Antibody replacements against a YraN family protein

An arginine on one strand of the YraN family protein from Gleimia hominis offers a binder two kinds of surface, a charged tip and a long aliphatic stem. Around it lie glycine-containing loops, aspartates, leucines and more arginines.

The target sequence is: MKRTCYALGRAGEDAAANYLRDTLGWRILERNYKRKHCELDIVADDGTQLVVVEVRTRRGSTCGTALESVTEAKLNRLHRGAHQWRCERGVNRGYRVDLLTVSVRGSRADLQLHRGIV

The starting antibody Fv is: VH: QVQLQQPGTELVNPGASLKMSCKTSGYTFTNFHMHWVKQTPGQGLEWIGAIDPVNGKTSYSQKFKGKATLTTDTSSSTAYMQLSSLTSEDSAVYYCARRLGTGLGYWGQGTSVTVSS VL: QIVLTQSPSSLAVSVGEKVTLSCKSSQSLLDEYINDNYLAWYQQKSGRSPKLLLHWGSERHSGVPDRFTGSGSGTDFTLTISSVKAEDLAVYYCQQTYDKASTFGGGTKLEIK

A model of the two together, with the target as the first chain:
């Protein structure tokens, strides 16, 4: 149970990174940035600006149920994480927050990018 | 299949305004910036500007500020460019092009604009 | 604004020859953190829309033959066609997207002898 749920989340994040890089042509700058009060799933560059990508993975549901809203509290944590990441890396660039949903059905994954959820 | 459809030709009078369309299909419209490019016959490519369809933010070449206005209609997956106060110097082919990474991955066939002298 | 200077302005080569086209930028297009360049290359055949060849300086767009390669970084960039085919007759452009206001180079016209 725990191992299966953890493995699904990790596979979803790998699928997300591959999609961003291979399909959208983005550069992945960092994955799984963790600090005491924040986590960033993916930090990328879409060729225009920095993008903090929140990845959400689910199994067995329709692809349409991936519209779970990112809460205001989660958005605040993402913004704090982005600020800390930029300070630590010496990056002075604007960014946006995107949601990338990964819906897994059998051996297939359906990915949907929701740009600019902030 | 990604497609950007533009009207083929426009004949306009000097001093008029022209709003041209770029209707898209085959991808999620809001996931990519839309760019516009001018090409005068026998000349190179000139970047006009770009628009982010999520929030409507635009960037313009300094030459085209006040000349071009970029908008989108997300419900129809269509980008628009309006050119104001047309002169013969505006006679050109105008392309819409969808961003991909650091480049423009997909292009419309272009709208040929002729401003009568 | 960032000026891109392409050279030569034109050239004519035989099928099978190696071609090297230059794009020089008035400012560095390298983002030092990501260690990558905000530059793209295009091919435009007469009467047609431009076609993306490379982005990120050297990454081929889907469907672009591997005889097209990009190299260089910062201010100096090169497009190489390792063995020119008759179908490569075109004008080639570079574009920077480093600045908020993008610009194109003046183009290089490649003719086949």
């Amino acid at each position: 149970m725990k191992r299966t749920c953890y493995a699904l989340g990790r596979a979803g994040e790998d699928a997300a990174a591959n999609y961003l890089r291979d399909t959208l042509g983005w550069r992945i700058l960092e994955r799984n940035y963790k600090r005491k009060h924040c986590e960033l799933d993916i930090v990328a560059d879409d060729g225009t600006q920095l993008v903090v990508v929140e990845v959400r993975t689910r199994r067995g549901s329709t692809c349409g149920t991936a519209l779970e809203s990112v809460t205001e509290a989660k958005l605040n944590r993402l913004h704090r994480g982005a600020h800390q990441w930029r300070c630590e890396r010496g990056v002075n660039r604007g960014y946006r927050v995107d949601l990338l949903t990964v819906s897994v059905r059998g051996s297939r994954a359906d990915l949907q990018l929701h740009r600019g959820i902030v | 299949q990604v497609q950007l459809q533009q009207p083929g030709t426009e004949l306009v009078n000097p001093g008029a305004s022209l709003k041209m369309s770029c209707k898209t299909s085959g991808y999620t419209f809001t996931n990519f910036h839309m760019h516009w490019v001018k090409q005068t016959p026998g000349q190179g490519l000139e970047w006009i500007g770009a628009i982010d369809p999520v929030n409507g933010k635009t960037s313009y070449s300094q030459k085209f500020k006040g000349k071009a206005t970029l908008t989108t209609d997300t419900s129809s997956s269509t980008a628009y460019m309006q050119l104001s106060s047309l002169t013969s110097e505006d006679s050109a082919v105008y392309y819409c092009a969808r961003r991909l990474g650091t480049g423009l991955g997909y292009w419309g066939q272009g709208t040929s604009v002729t401003v009568s002298s | 604004q960032i000026v891109l200077t392409q050279s030569p302005s034109s050239l004519a080569v035989s099928v099978g020859e190696k071609v090297t086209l230059s794009c020089k930028s008035s400012q560095s297009l390298l983002d030092e953190y990501i260690n990558d360049n905000y530059l793209a290359w295009y091919q435009q055949k007469s009467g047609r829309s431009p076609k993306l060849l490379l982005h990120w300086g050297s990454e081929r767009h889907s469907g672009v033959p591997d005889r097209f390669t990009g190299s260089g970084s910062g201010t100096d960039f090169t497009l190489t066609i390792s063995s020119v085919k008759a179908e490569d007759l075109a004008v080639y452009y570079c574009q920077q997207t480093y600045d908020k206001a993008s610009t194109f180079g003046g183009g290089t016209k490649l003719e086949i002898k």

All structures here are computed, and each effect on binding is a prediction from the modelled interface, not a measurement. HC and LC mark the antibody's heavy and light chains, each numbered sequentially, and residues without a prefix belong to the target. Each design is made from the reference, the best design so far, which initially is the starting Fv.

1. The replacements are Y to A at LC position 38 and A to P at LC position 101. LC Y38, in CDR-L1, hydrogen bonds to D45 and R93 and rests on G47, while LC A101, in CDR-L3, has no consistent contact. The pair is predicted to underperform the reference by a wide margin and is dropped. No reliable binding pose emerges. Losing the tyrosine's bonds is a plausible cause, but proline could also distort its loop.

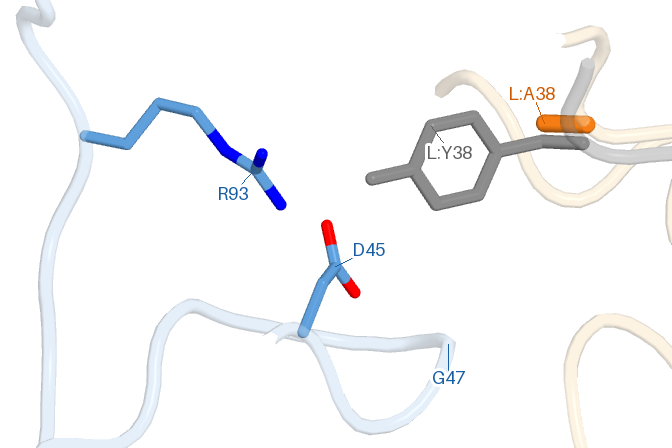
Y to A at LC position 38, overlaid on the earlier pose, with the old side chain gray, the new one orange, and target D45, G47 and R93 blue. In every panel, a dashed line is a polar contact in that particular model; the text follows the consensus of the predictions, so the two can differ.

2. This design combines N to D at HC position 31 with I to L at LC position 34. The original residues lie against L113 and L29, respectively. The variant is expected to bind much worse, so the reference stands. Its placement on the target is uncertain. A charge beside a leucine may be costly, as may the altered branching, and the two cannot be separated.

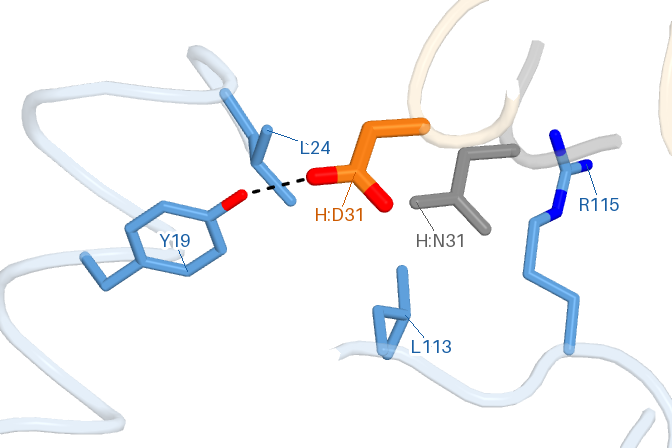
N to D at HC position 31, with target Y19, L24, L113 and R115.

3. Y to N at LC position 33 replaces a CDR-L1 ring that sits against W85, R89 and V91. Predicted binding is severely impaired, and the tyrosine stays. The model finds no dependable pose, perhaps because a short amide cannot cover the largely nonpolar patch that the ring occupies in this reference.

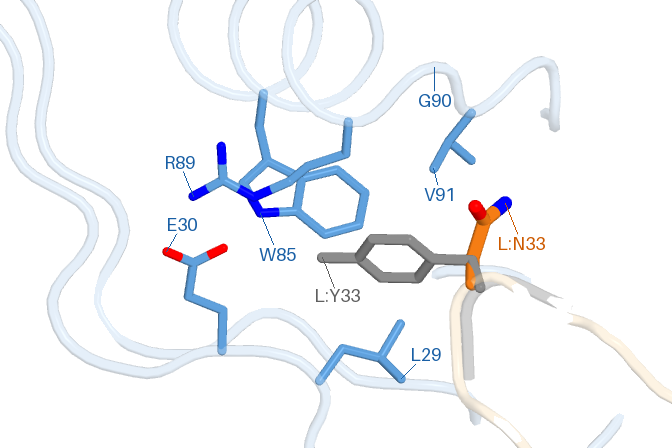
Y to N at LC position 33, with target residues including W85, R89 and V91.

4. Next come V to F at HC position 54 and D to L at LC position 36. HC V54, in CDR-H2, touches R115, and LC D36, in CDR-L1, forms a salt bridge with R27. The design is predicted to outperform the reference and takes its place. HC F54 still lies on R115, LC L36 meets R27 and D45, and LC W56 gains contact with W26. A ring may suit the flat guanidinium group, and leucine may cover R27 while LC E59 supplies the countercharge. Either replacement could carry the gain.

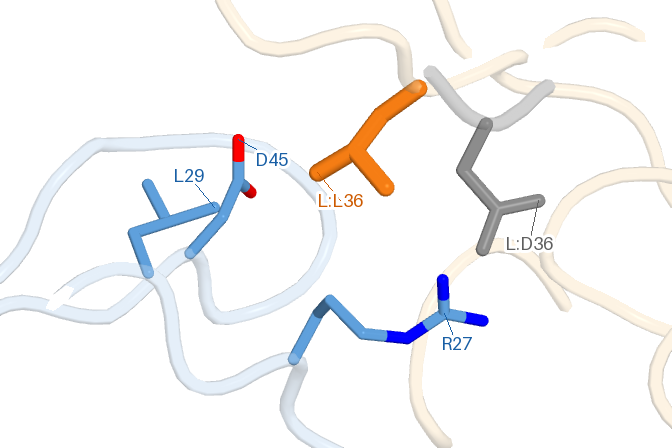
D to L at LC position 36, with target R27, L29 and D45.

5. T to H at HC position 102 changes a CDR-H3 residue that only grazes G47. The variant probably binds far worse, by the prediction, and threonine is kept. With no trustworthy pose to inspect, a reasonable guess is that the imidazole needs more room than this loop of the target allows.

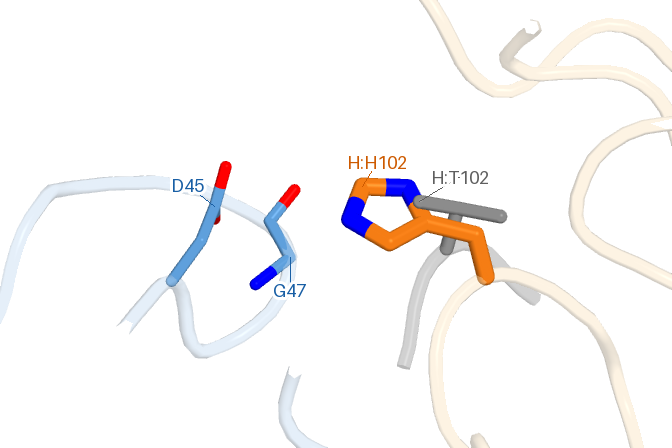
T to H at HC position 102, with target D45 and G47.

6. CDR-H3 receives R to L at HC position 99 and L to H at HC position 100. The arginine hydrogen bonds to the G47 backbone and touches T48, and the leucine covers L24 and G25. Computed binding is improved, and both replacements enter the reference. HC L99 merely brushes D46 and T48, while HC H100 keeps the same neighbours. These contacts do not explain the gain or show which change produces it.

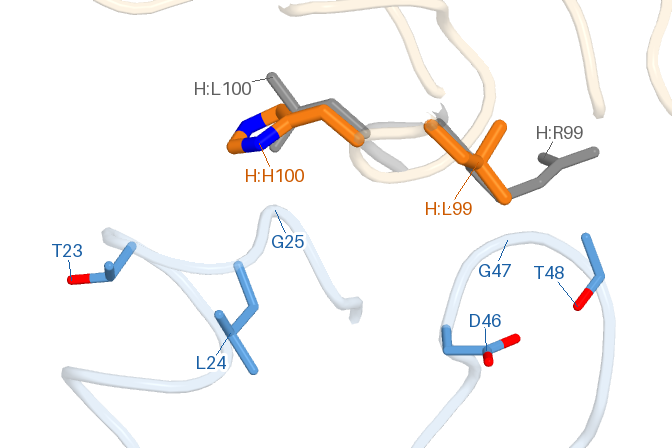
R to L at HC position 99 and L to H at HC position 100, with target residues including L24, G25, G47 and T48.

7. D to V at HC position 52 replaces the CDR-H2 carboxylate that pairs with R115. The design is predicted to fall far below the reference and is set aside. It has no well-defined pose. Valine cannot make the salt bridge, which suggests that R115 needs a countercharge even with HC F54 alongside.

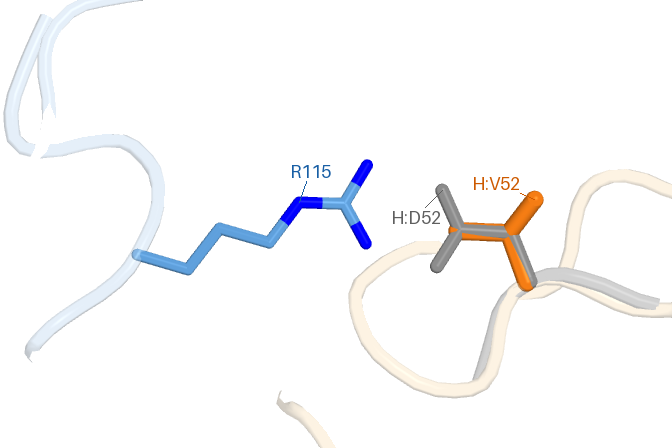
D to V at HC position 52, overlaid on the earlier pose, with target R115.

8. H to R at LC position 55 alters a framework residue lying against G25. The variant is expected to bind much more weakly, so histidine remains. The arginine hydrogen bonds to the G25 backbone, but LC W56 loses its own bond there, HC H100 leaves L24, and HC N31 loses its bond to the L113 backbone. The longer side chain seems to gain its contact by unsettling others.

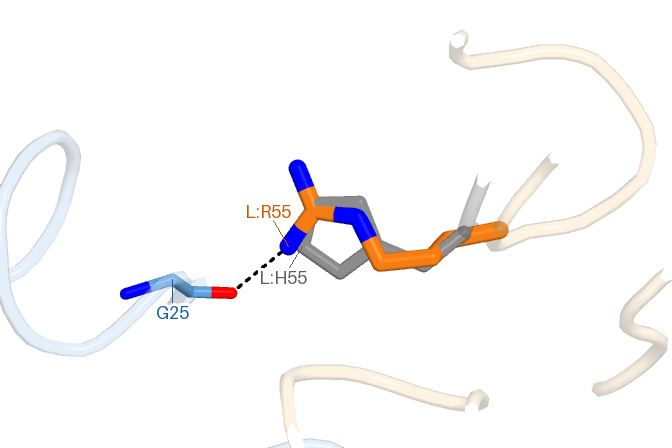
H to R at LC position 55, with target G25.

9. L to Q at HC position 99 changes the leucine that just reaches D46 and T48. Modelled binding improves, making this the reference. The glutamine hydrogen bonds to T48. A neutral amide probably suits this polar loop better than a hydrocarbon does, although it is never compared directly with the original arginine.

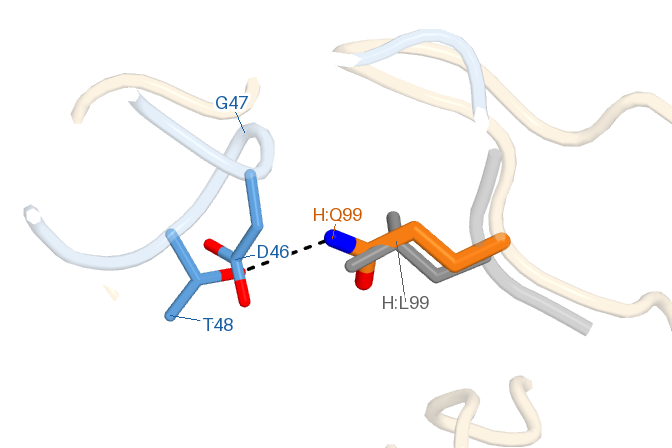
L to Q at HC position 99, with target D46, G47 and T48.

10. F to L at HC position 32 replaces a CDR-H1 ring resting on L24. The design is predicted to surpass the reference and is carried forward. Leucine only skims L24 and W26, but its neighbours gain: the HC N31 backbone bonds to R115, HC H33 meets T48, and HC Q99 bonds to the D46 backbone. The smaller side chain may let the heavy chain settle closer.

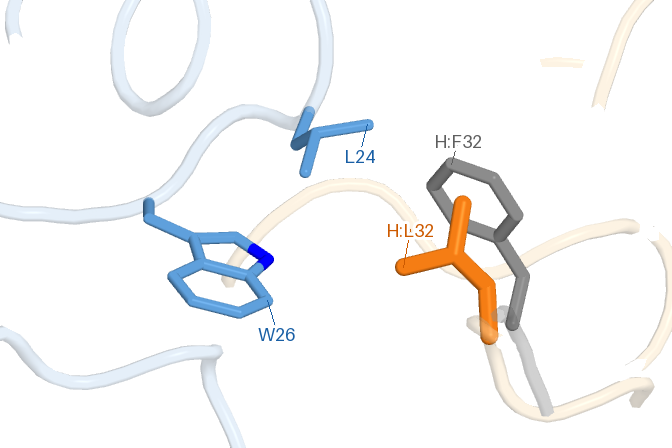
F to L at HC position 32, with target L24 and W26.

11. Here H to K at HC position 33 accompanies Y to R at LC position 38. The histidine touches T48, and the tyrosine hydrogen bonds to D45 and R93. The variant is expected to bind about equally well, and the reference is retained. HC K33 bonds to T48 as HC Q99 loses that bond. LC R38 forms a salt bridge with D45 and bonds to the G47 backbone, but sits near the positive R93. Gains and losses appear to cancel.

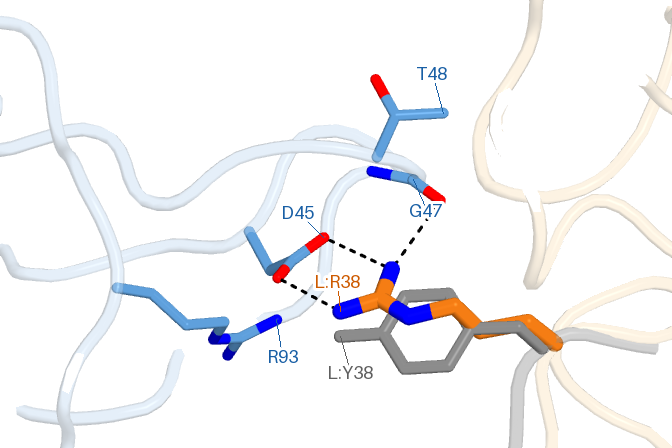
Y to R at LC position 38, with target D45, G47, T48 and R93.

12. G to M at HC position 101 changes a CDR-H3 residue that shares a backbone-to-backbone hydrogen bond with L24. Predicted binding is greatly impaired, and glycine stays. The antibody can no longer be placed with confidence. Such a close approach probably leaves little space for a side chain, or requires backbone angles that favor glycine.

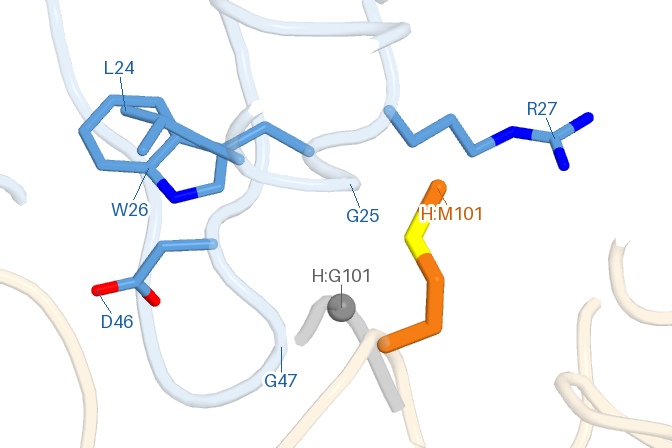
G to M at HC position 101, with target residues including L24, G25 and W26.

13. The replacements are H to L at HC position 100 and W to D at LC position 56. The histidine covers L24 and G25, and the CDR-L2 tryptophan bonds to the G25 backbone while touching W26, R27, D45 and G47. The pair is predicted to trail the reference badly and is discarded. Leucine keeps the histidine's contacts, but aspartate scarcely reaches R27, and LC E59 loses its salt bridge. The missing indole is the likelier cause, though it is not tested alone.

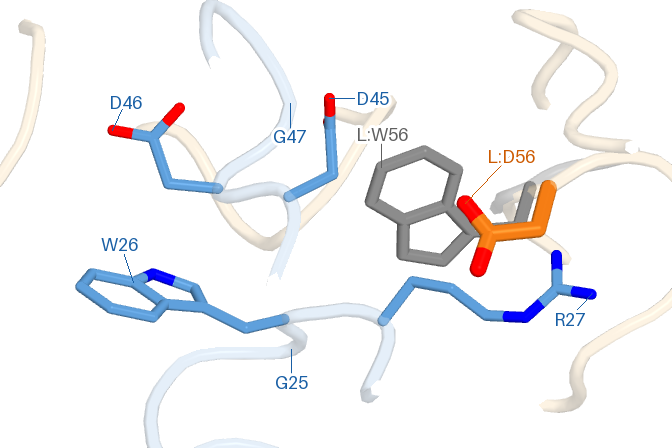
W to D at LC position 56, with target residues including G25, W26, R27, D45 and G47.

14. Y to Q at HC position 106 comes with Y to T at LC position 33. HC Y106 has no persistent contact, and LC Y33 now rests on G90. The variant probably binds about as well, by the prediction, and neither change is kept. The glutamine stays out of steady contact, while threonine meets G90 and V91. In this reference the LC ring seems dispensable.

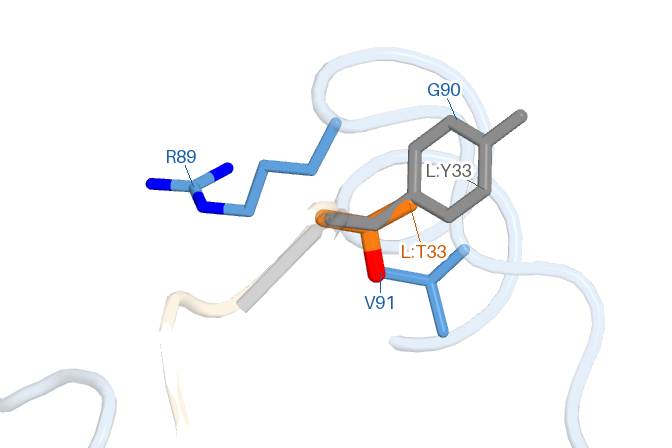
Y to T at LC position 33, with target R89, G90 and V91.

15. This design pairs Y to R at LC position 33 with E to G at LC position 59. The tyrosine touches G90, and the glutamate forms a salt bridge with R27. Computed binding is essentially unchanged, so the reference holds. Arginine bonds to the G90 backbone and lies along G90 and V91, while glycine hardly contacts R27. The new bond may offset the lost bridge, or neither may matter much.

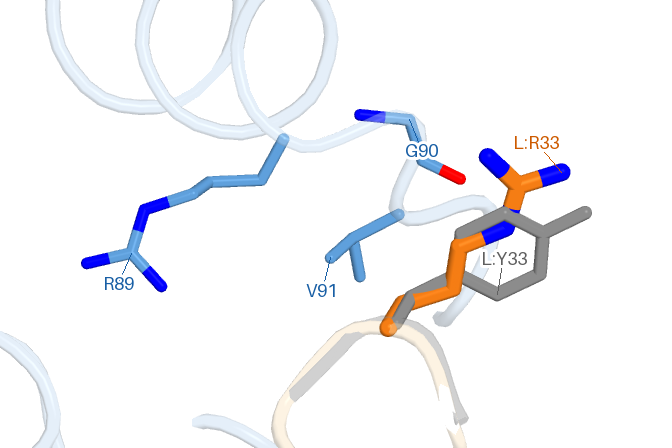
Y to R at LC position 33, with target R89, G90 and V91.

The best overall is design 10, predicted to bind far better than the start, with a confidently modelled interface. It carries HC L32, HC F54, HC Q99, HC H100 and LC L36.

Its sequence is: VH: QVQLQQPGTELVNPGASLKMSCKTSGYTFTNLHMHWVKQTPGQGLEWIGAIDPFNGKTSYSQKFKGKATLTTDTSSSTAYMQLSSLTSEDSAVYYCARQHGTGLGYWGQGTSVTVSS VL: QIVLTQSPSSLAVSVGEKVTLSCKSSQSLLDEYINLNYLAWYQQKSGRSPKLLLHWGSERHSGVPDRFTGSGSGTDFTLTISSVKAEDLAVYYCQQTYDKASTFGGGTKLEIK

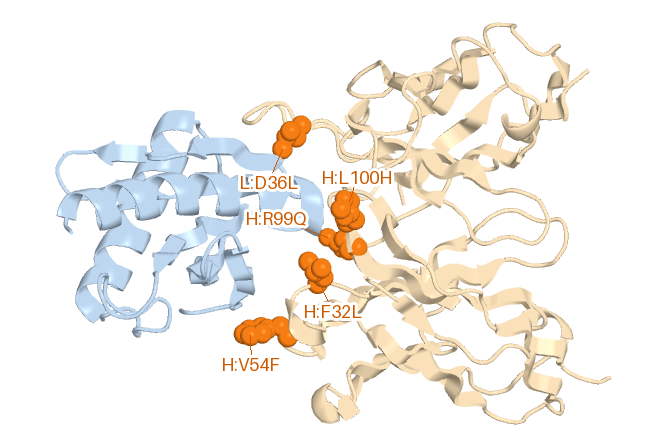
The final complex, with the target pale blue, the antibody pale orange, and side chains that differ from the start as orange spheres.

The predictions favor a binder that fits closely around L24 and G25 and along D45 to T48. That means glycine at HC 101, a compact residue at HC 102, an amide over leucine at HC 99, and leucine over phenylalanine at HC 32. On the light chain it means histidine at LC 55, probably a broad aromatic at LC 56, and a polar partner for D45 at LC 38. R115 appears to want a carboxylate at HC 52. Phenylalanine at HC 54, histidine at HC 100 and leucine at LC 36 are supported only as members of pairs.

LC 33 depends on context: asparagine fares badly where the tyrosine reaches W85 and R89, whereas threonine and arginine are tolerated in later pairs, once it rests on G90. The changes to avoid, by these predictions, are added bulk at HC 101 or HC 102, loss of the countercharge to R115, and new hydrogen bonds that displace established contacts.